Shaping a nanobody against a helix-turn-helix domain protein

The site on this target, a helix-turn-helix domain protein, posed a problem of mixed chemistry. Nonpolar side chains lay among acidic residues and exposed loop backbone, and while covering a greasy surface is generally favorable, taking water away from polar groups has a cost. Every structure and binding change described here was predicted by computation, and none was checked by measurement.

Target sequence: MAEKEYEGIGYRMNRFRCNKRMTRTDLSNVTGIPVDKIISYERGLELPTELEMLKISIVLEVHWDDIIFPGGRPQYV

Starting nanobody: DVQLQASGGGSVQAGGSLRLSCVASQNTSSFFAMGWYRQVPGSQRERVALIFSSRTSYAGSVEGRFTISRDNAKNSIYLQMNNLKPEDSAVYYCRALNRDSYWGQGTQVTVSS

A model of the two together, with the target as the first chain:
Amino acid sequence: MAEKEYEGIGYRMNRFRCNKRMTRTDLSNVTGIPVDKIISYERGLELPTELEMLKISIVLEVHWDDIIFPGGRPQYV
Amino acid sequence: DVQLQASGGGSVQAGGSLRLSCVASQNTSSFFAMGWYRQVPGSQRERVALIFSSRTSYAGSVEGRFTISRDNAKNSIYLQMNNLKPEDSAVYYCRALNRDSYWGQGTQVTVSS
């Protein structure tokens, strides 16, 4: 069986958003993604669409690969 | 519930090539993203290559030499590794993500100078 590990795309989104000093409403306004969806993504209840992930990555000024999987930068805390 | 089986490791001389395979127990199109990591003893697993939809991303140390691909008909992803160097020696792990993150078992790659 594949080894299972809880991993939070939502946790990393939250971390990167807070690093930019943006509220969920701020992110919603800039990306056009409803705030309810942003809440759902950050709580791990839903995954963003491909387009939403790309918009978020552009606005937060991070590569999409750093949101999806931890890697080349220090592991998130 | 999710199983990832990595294979294709082995020993090769520097400058050689290997192709790693990772077969998933469910349709690979159902994963949000998949990728390859590698680990040498005493170090953390490091990201090597990712695939997200039709987009790919590579670690700088392997860019231009490694290629990740996905074949949904075979429920598989691959890592084509060309121009291998001794520093590429590691245990390679495949990883898949939907709402949860899954790791496969590792496959050893050893590159001799």

Residues are numbered sequentially along each chain, without an antibody numbering scheme. All substitutions were in the binder, and each design was made from and compared with the best one so far, called the template.

The first design carried S57→V in CDR2, where serine lay against target W64 and D65 and hydrogen-bonded to D65. The predicted grip loosened greatly. The variant could not be placed reliably, but the likely problem was that valine added branched bulk while removing the hydroxyl that had paired with the aspartate.

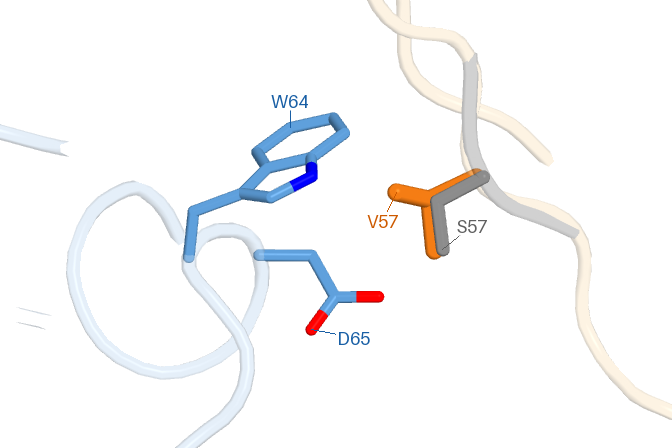
S57→V laid onto the template's pose, with the old side chain gray, the new one orange, and target W64 and D65 blue. Each close-up shows one of several predicted models, with close polar atoms joined by dashes; the text follows the consensus of the predictions, so the two can differ.

F32→Y altered a CDR1 ring that rested on target I9, L47, P48, M53 and I68. The change increased predicted affinity, and this design became the template. Tyrosine kept most of the packing and added a hydrogen bond to the backbone of target P48, which probably outweighed the loss of a salt bridge between binder R45 and target E3.

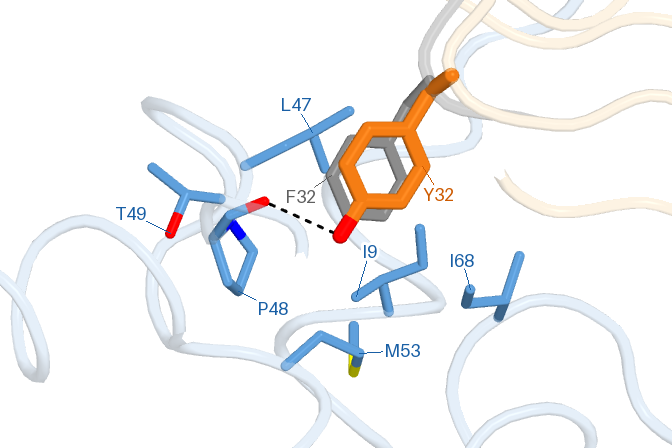
F32→Y among target I9, L47, P48, M53 and I68.

Y102→L replaced a CDR3 tyrosine that touched target A2. It seemed not to matter for predicted binding, and the template was kept. Leucine only grazed A2, suggesting that this contact near the target's N-terminus contributed little.

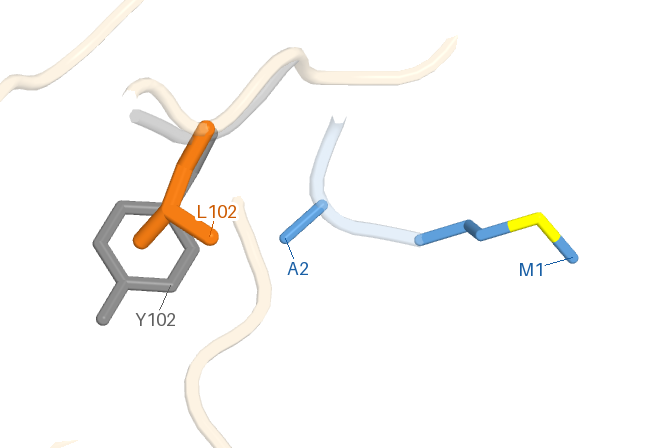
Y102→L beside target M1 and A2.

F52→M exchanged the CDR2 ring seated against target E50, M53, W64 and I68 for a flexible chain. The modelled grip loosened. Methionine no longer contacted target M53. Binder S53 lost its hold on target E50, which bonded to binder S54 instead, and binder R47 lost a hydrogen bond to the backbone of target D65. A rigid ring probably filled this space better.

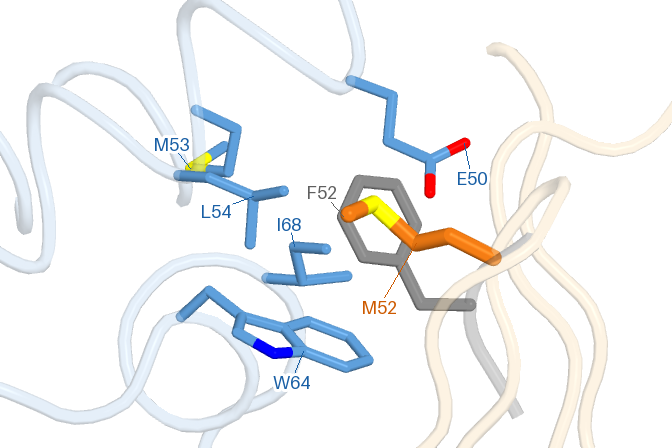
F52→M among target E50, M53, W64 and I68.

In S53→R + D100→N, the original serine hydrogen-bonded to target E50, while the aspartate only brushed target K4. The pair left predicted affinity about the same and was not kept. Arginine lay against E50 without a salt bridge, and asparagine touched target A2. Small gains and losses may have cancelled.

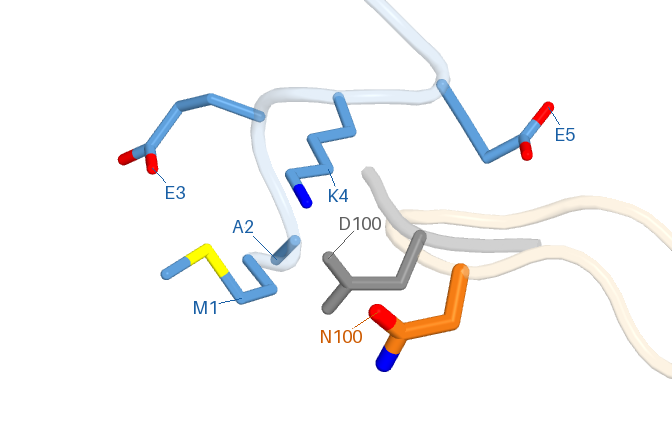
D100→N beside target A2, E3 and K4.

R95→V removed a CDR3 arginine that formed a salt bridge with target E5 and leaned on target F69. It seemed to hurt predicted binding badly. No dependable model of the complex emerged, so the cause was uncertain. Valine may have been too short to offer useful packing in return for the contacts it removed.

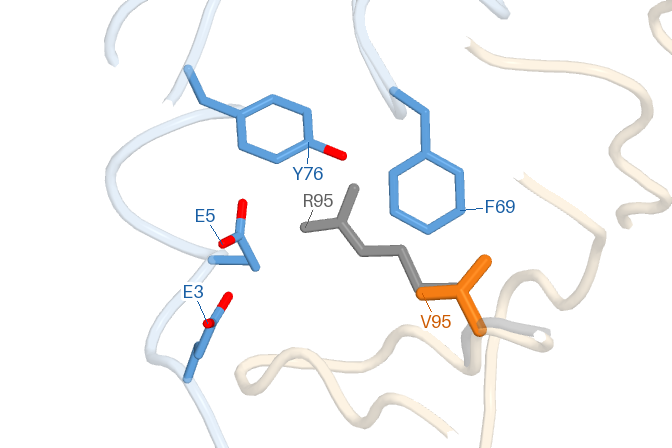
R95→V laid onto the template's pose near target E5 and F69.

R99→L changed another CDR3 arginine, which made only glancing contact with target E5 and L45. The predicted grip tightened, and the design became the template. Leucine settled against target L45, E46 and L47. A compact nonpolar side chain apparently suited this leucine-bearing loop better than a charge with no firm partner.

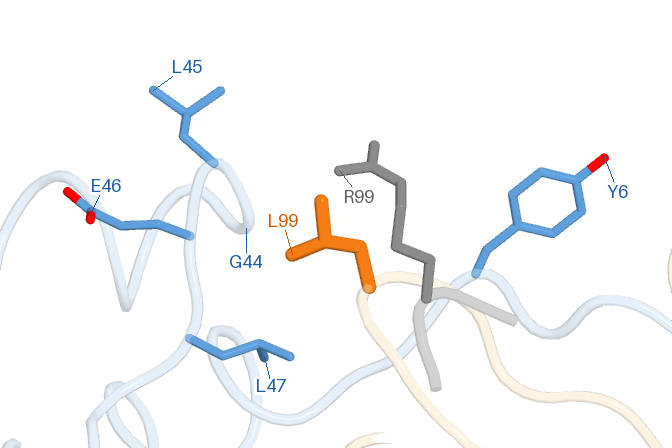
R99→L beside target L45, E46 and L47.

S53→E put an acid in place of the serine that hydrogen-bonded to target E50. Computed affinity was essentially unaltered, and the template stood. Glutamate still touched E50, but lost the hydrogen bond and brought two negative charges together. The contacts did not explain why this was tolerated.

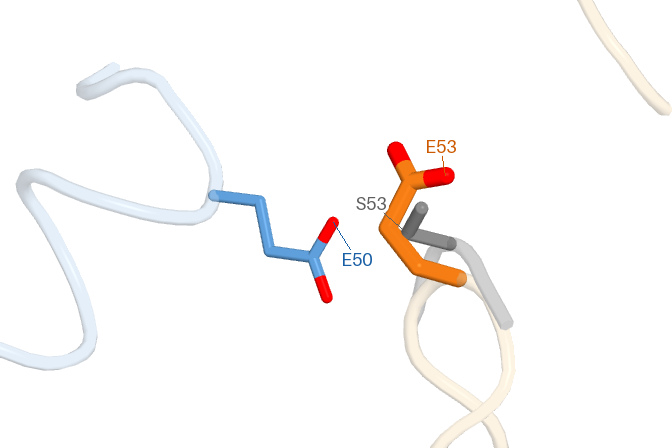
S53→E beside target E50.

F52→P + N98→I changed both the ring lying on target E50, M53, W64 and I68 and an asparagine that skimmed target L47. The pair seemed very harmful to predicted binding, and the variant had no trustworthy placement. Proline removed a broad packing surface and may have distorted CDR2, although the two substitutions could not be judged separately.

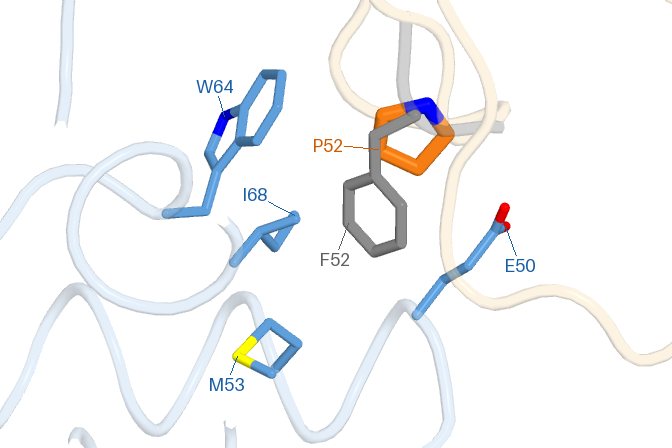
F52→P among target E50, M53, W64 and I68.

R55→S shortened a CDR2 residue that formed a salt bridge with target E50 and lay across target L54 and W64. The modelled grip neither tightened nor loosened appreciably, so arginine stayed. Serine kept only the W64 contact. The salt bridge may have been worth little, as often happens when water competes for both charges.

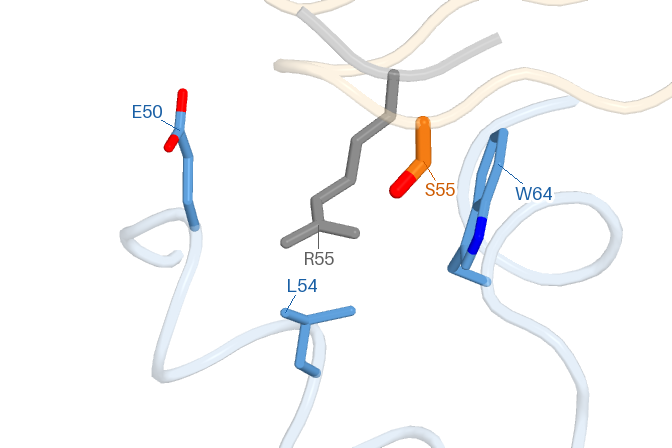
R55→S near target E50, L54 and W64.

Y32→F took away the hydroxyl of the tyrosine that bonded to the backbone of target P48 amid I9, L47, M53 and I68. The reversal decreased predicted affinity. Phenylalanine touched all five residues but made no hydrogen bond, supporting the idea that this bond gave tyrosine its advantage.

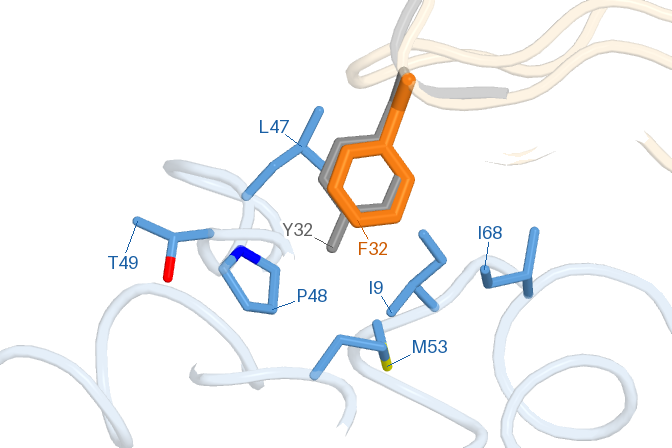
Y32→F among target I9, L47, P48, M53 and I68.

F52→R + L97→I replaced the ring against target E50, M53, W64 and I68, along with a CDR3 leucine resting on target F69. Together they seemed to hurt predicted binding severely, leaving no reliable structure to inspect. A charge among nonpolar residues was a plausible cause, though the altered branching at binder position 97 could also have contributed.

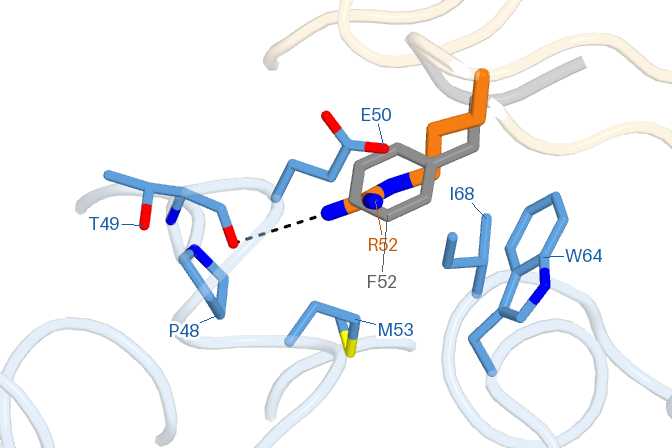
F52→R near target P48, E50, M53, W64 and I68.

A33→I enlarged a CDR1 alanine that touched target F69. The predicted grip became far looser, and the binding arrangement was uncertain. Since a methyl group already reached F69, there was probably no room for isoleucine.

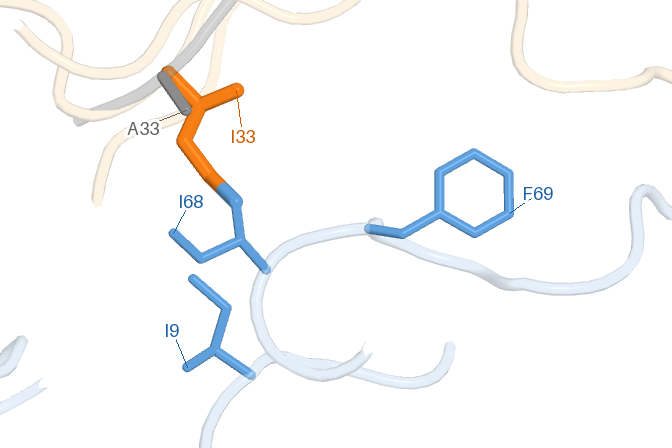
A33→I beside target I9, I68 and F69.

F52→R was then made alone, again replacing the ring that met target E50, M53, W64 and I68. It sharply decreased predicted affinity and gave no credible complex. Arginine was therefore enough to cause a large loss without any change at binder position 97. The nearby acid presumably could not repay the cost of burying its charge.

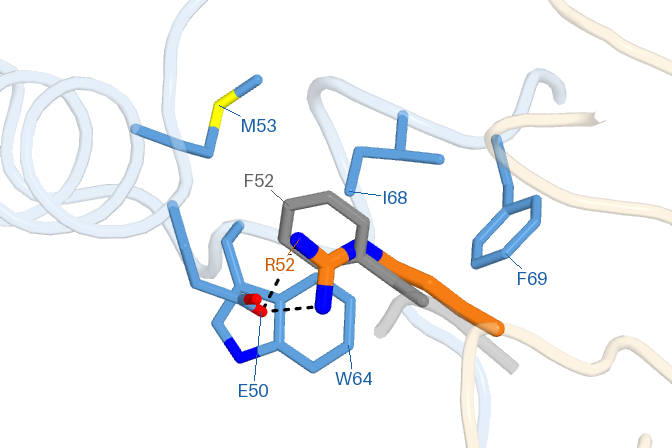
F52→R among target E50, M53, W64, I68 and F69.

In R95→I + L97→Q, the old arginine paired with target E5 and touched F69 and P70, while the old leucine touched F69. The combination seemed to help predicted binding and became the template. Isoleucine gave up the salt bridge but held both packing contacts, perhaps reaching where the shorter valine could not. Glutamine lay against target I68 and F69 and hydrogen-bonded to the I68 backbone. Elsewhere, binder Y37 gained contact with target F69, and binder R47 lost contact with target G71. The new bond and the packing around F69 were likely contributors, but this design alone could not divide the credit.

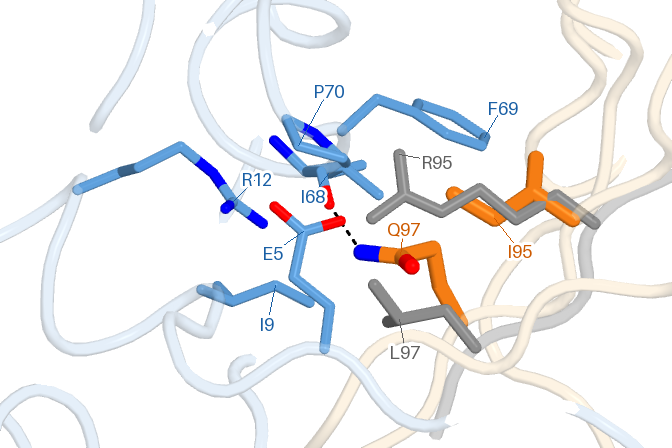
R95→I + L97→Q near target E5, I68, F69 and P70.

F52→Y added a hydroxyl to the ring contacting target E50, M53, W64 and I68. The computed grip stayed about the same, and phenylalanine was retained. Tyrosine met the same residues, suggesting that either ring could fill the space. The binder also gained packing against target A2 and E5, while its Y37 lost contact with target F69.

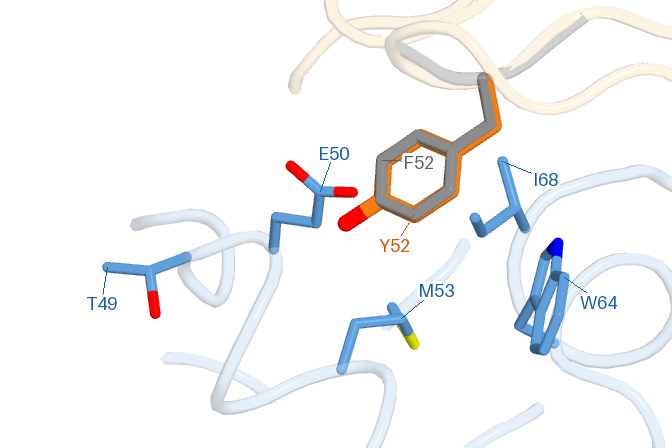
F52→Y among target E50, M53, W64 and I68.

Q97→L restored leucine where glutamine had touched target I68 and F69 and bonded to the I68 backbone. The change decreased predicted affinity. Leucine kept the packing but lost that bond, and binder R47 lost its bond to the backbone of target F69. Because binder I95 was unchanged, this comparison isolated a benefit from glutamine, probably owed to its amide.

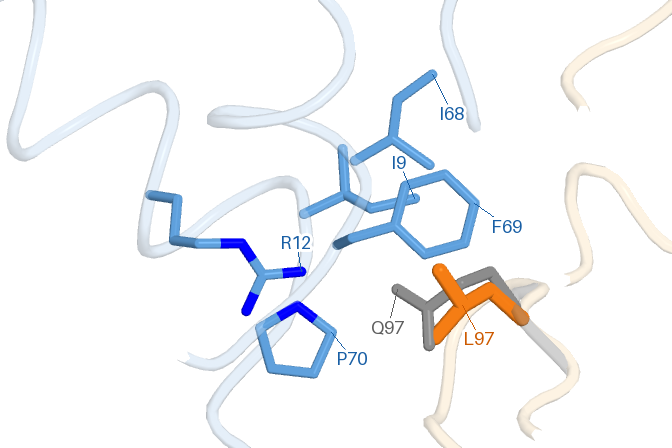
Q97→L near target I68, F69 and P70.

The best design overall carried F32→Y + R95→I + L97→Q + R99→L. Its interface was modelled with confidence, and it was predicted to bind far better than the starting nanobody.

Final sequence: DVQLQASGGGSVQAGGSLRLSCVASQNTSSFYAMGWYRQVPGSQRERVALIFSSRTSYAGSVEGRFTISRDNAKNSIYLQMNNLKPEDSAVYYCIAQNLDSYWGQGTQVTVSS

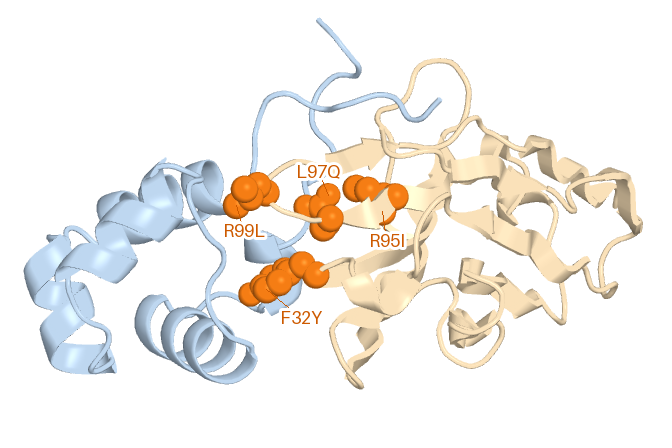
The final complex, with the target pale blue, the binder pale orange, and side chains that differ from the start as orange spheres.

Taken together, the predictions favored a binder that covered the target's nonpolar surface while hydrogen-bonding to the backbone beside it. Binder Y32 did both around target P48, as did binder Q97 at target I68. They also favored an aromatic ring at binder position 52, leucine at 99, a small alanine at 33 and serine at 57, with isoleucine at 95 working alongside Q97. Framework residues, which were never varied, added further contacts: binder Y37 and W103 bonded to target backbone, and binder R47 paired with target D65 and D66.

The predictions argued against methionine or arginine at binder position 52, and probably proline, as well as isoleucine at 33 and valine at 57 or 95. Binder positions 53, 55, 100 and 102 tolerated the substitutions tried. Although the site was rich in acids, the predicted gains went with close-fitting side chains and backbone hydrogen bonds, and none required added positive charge.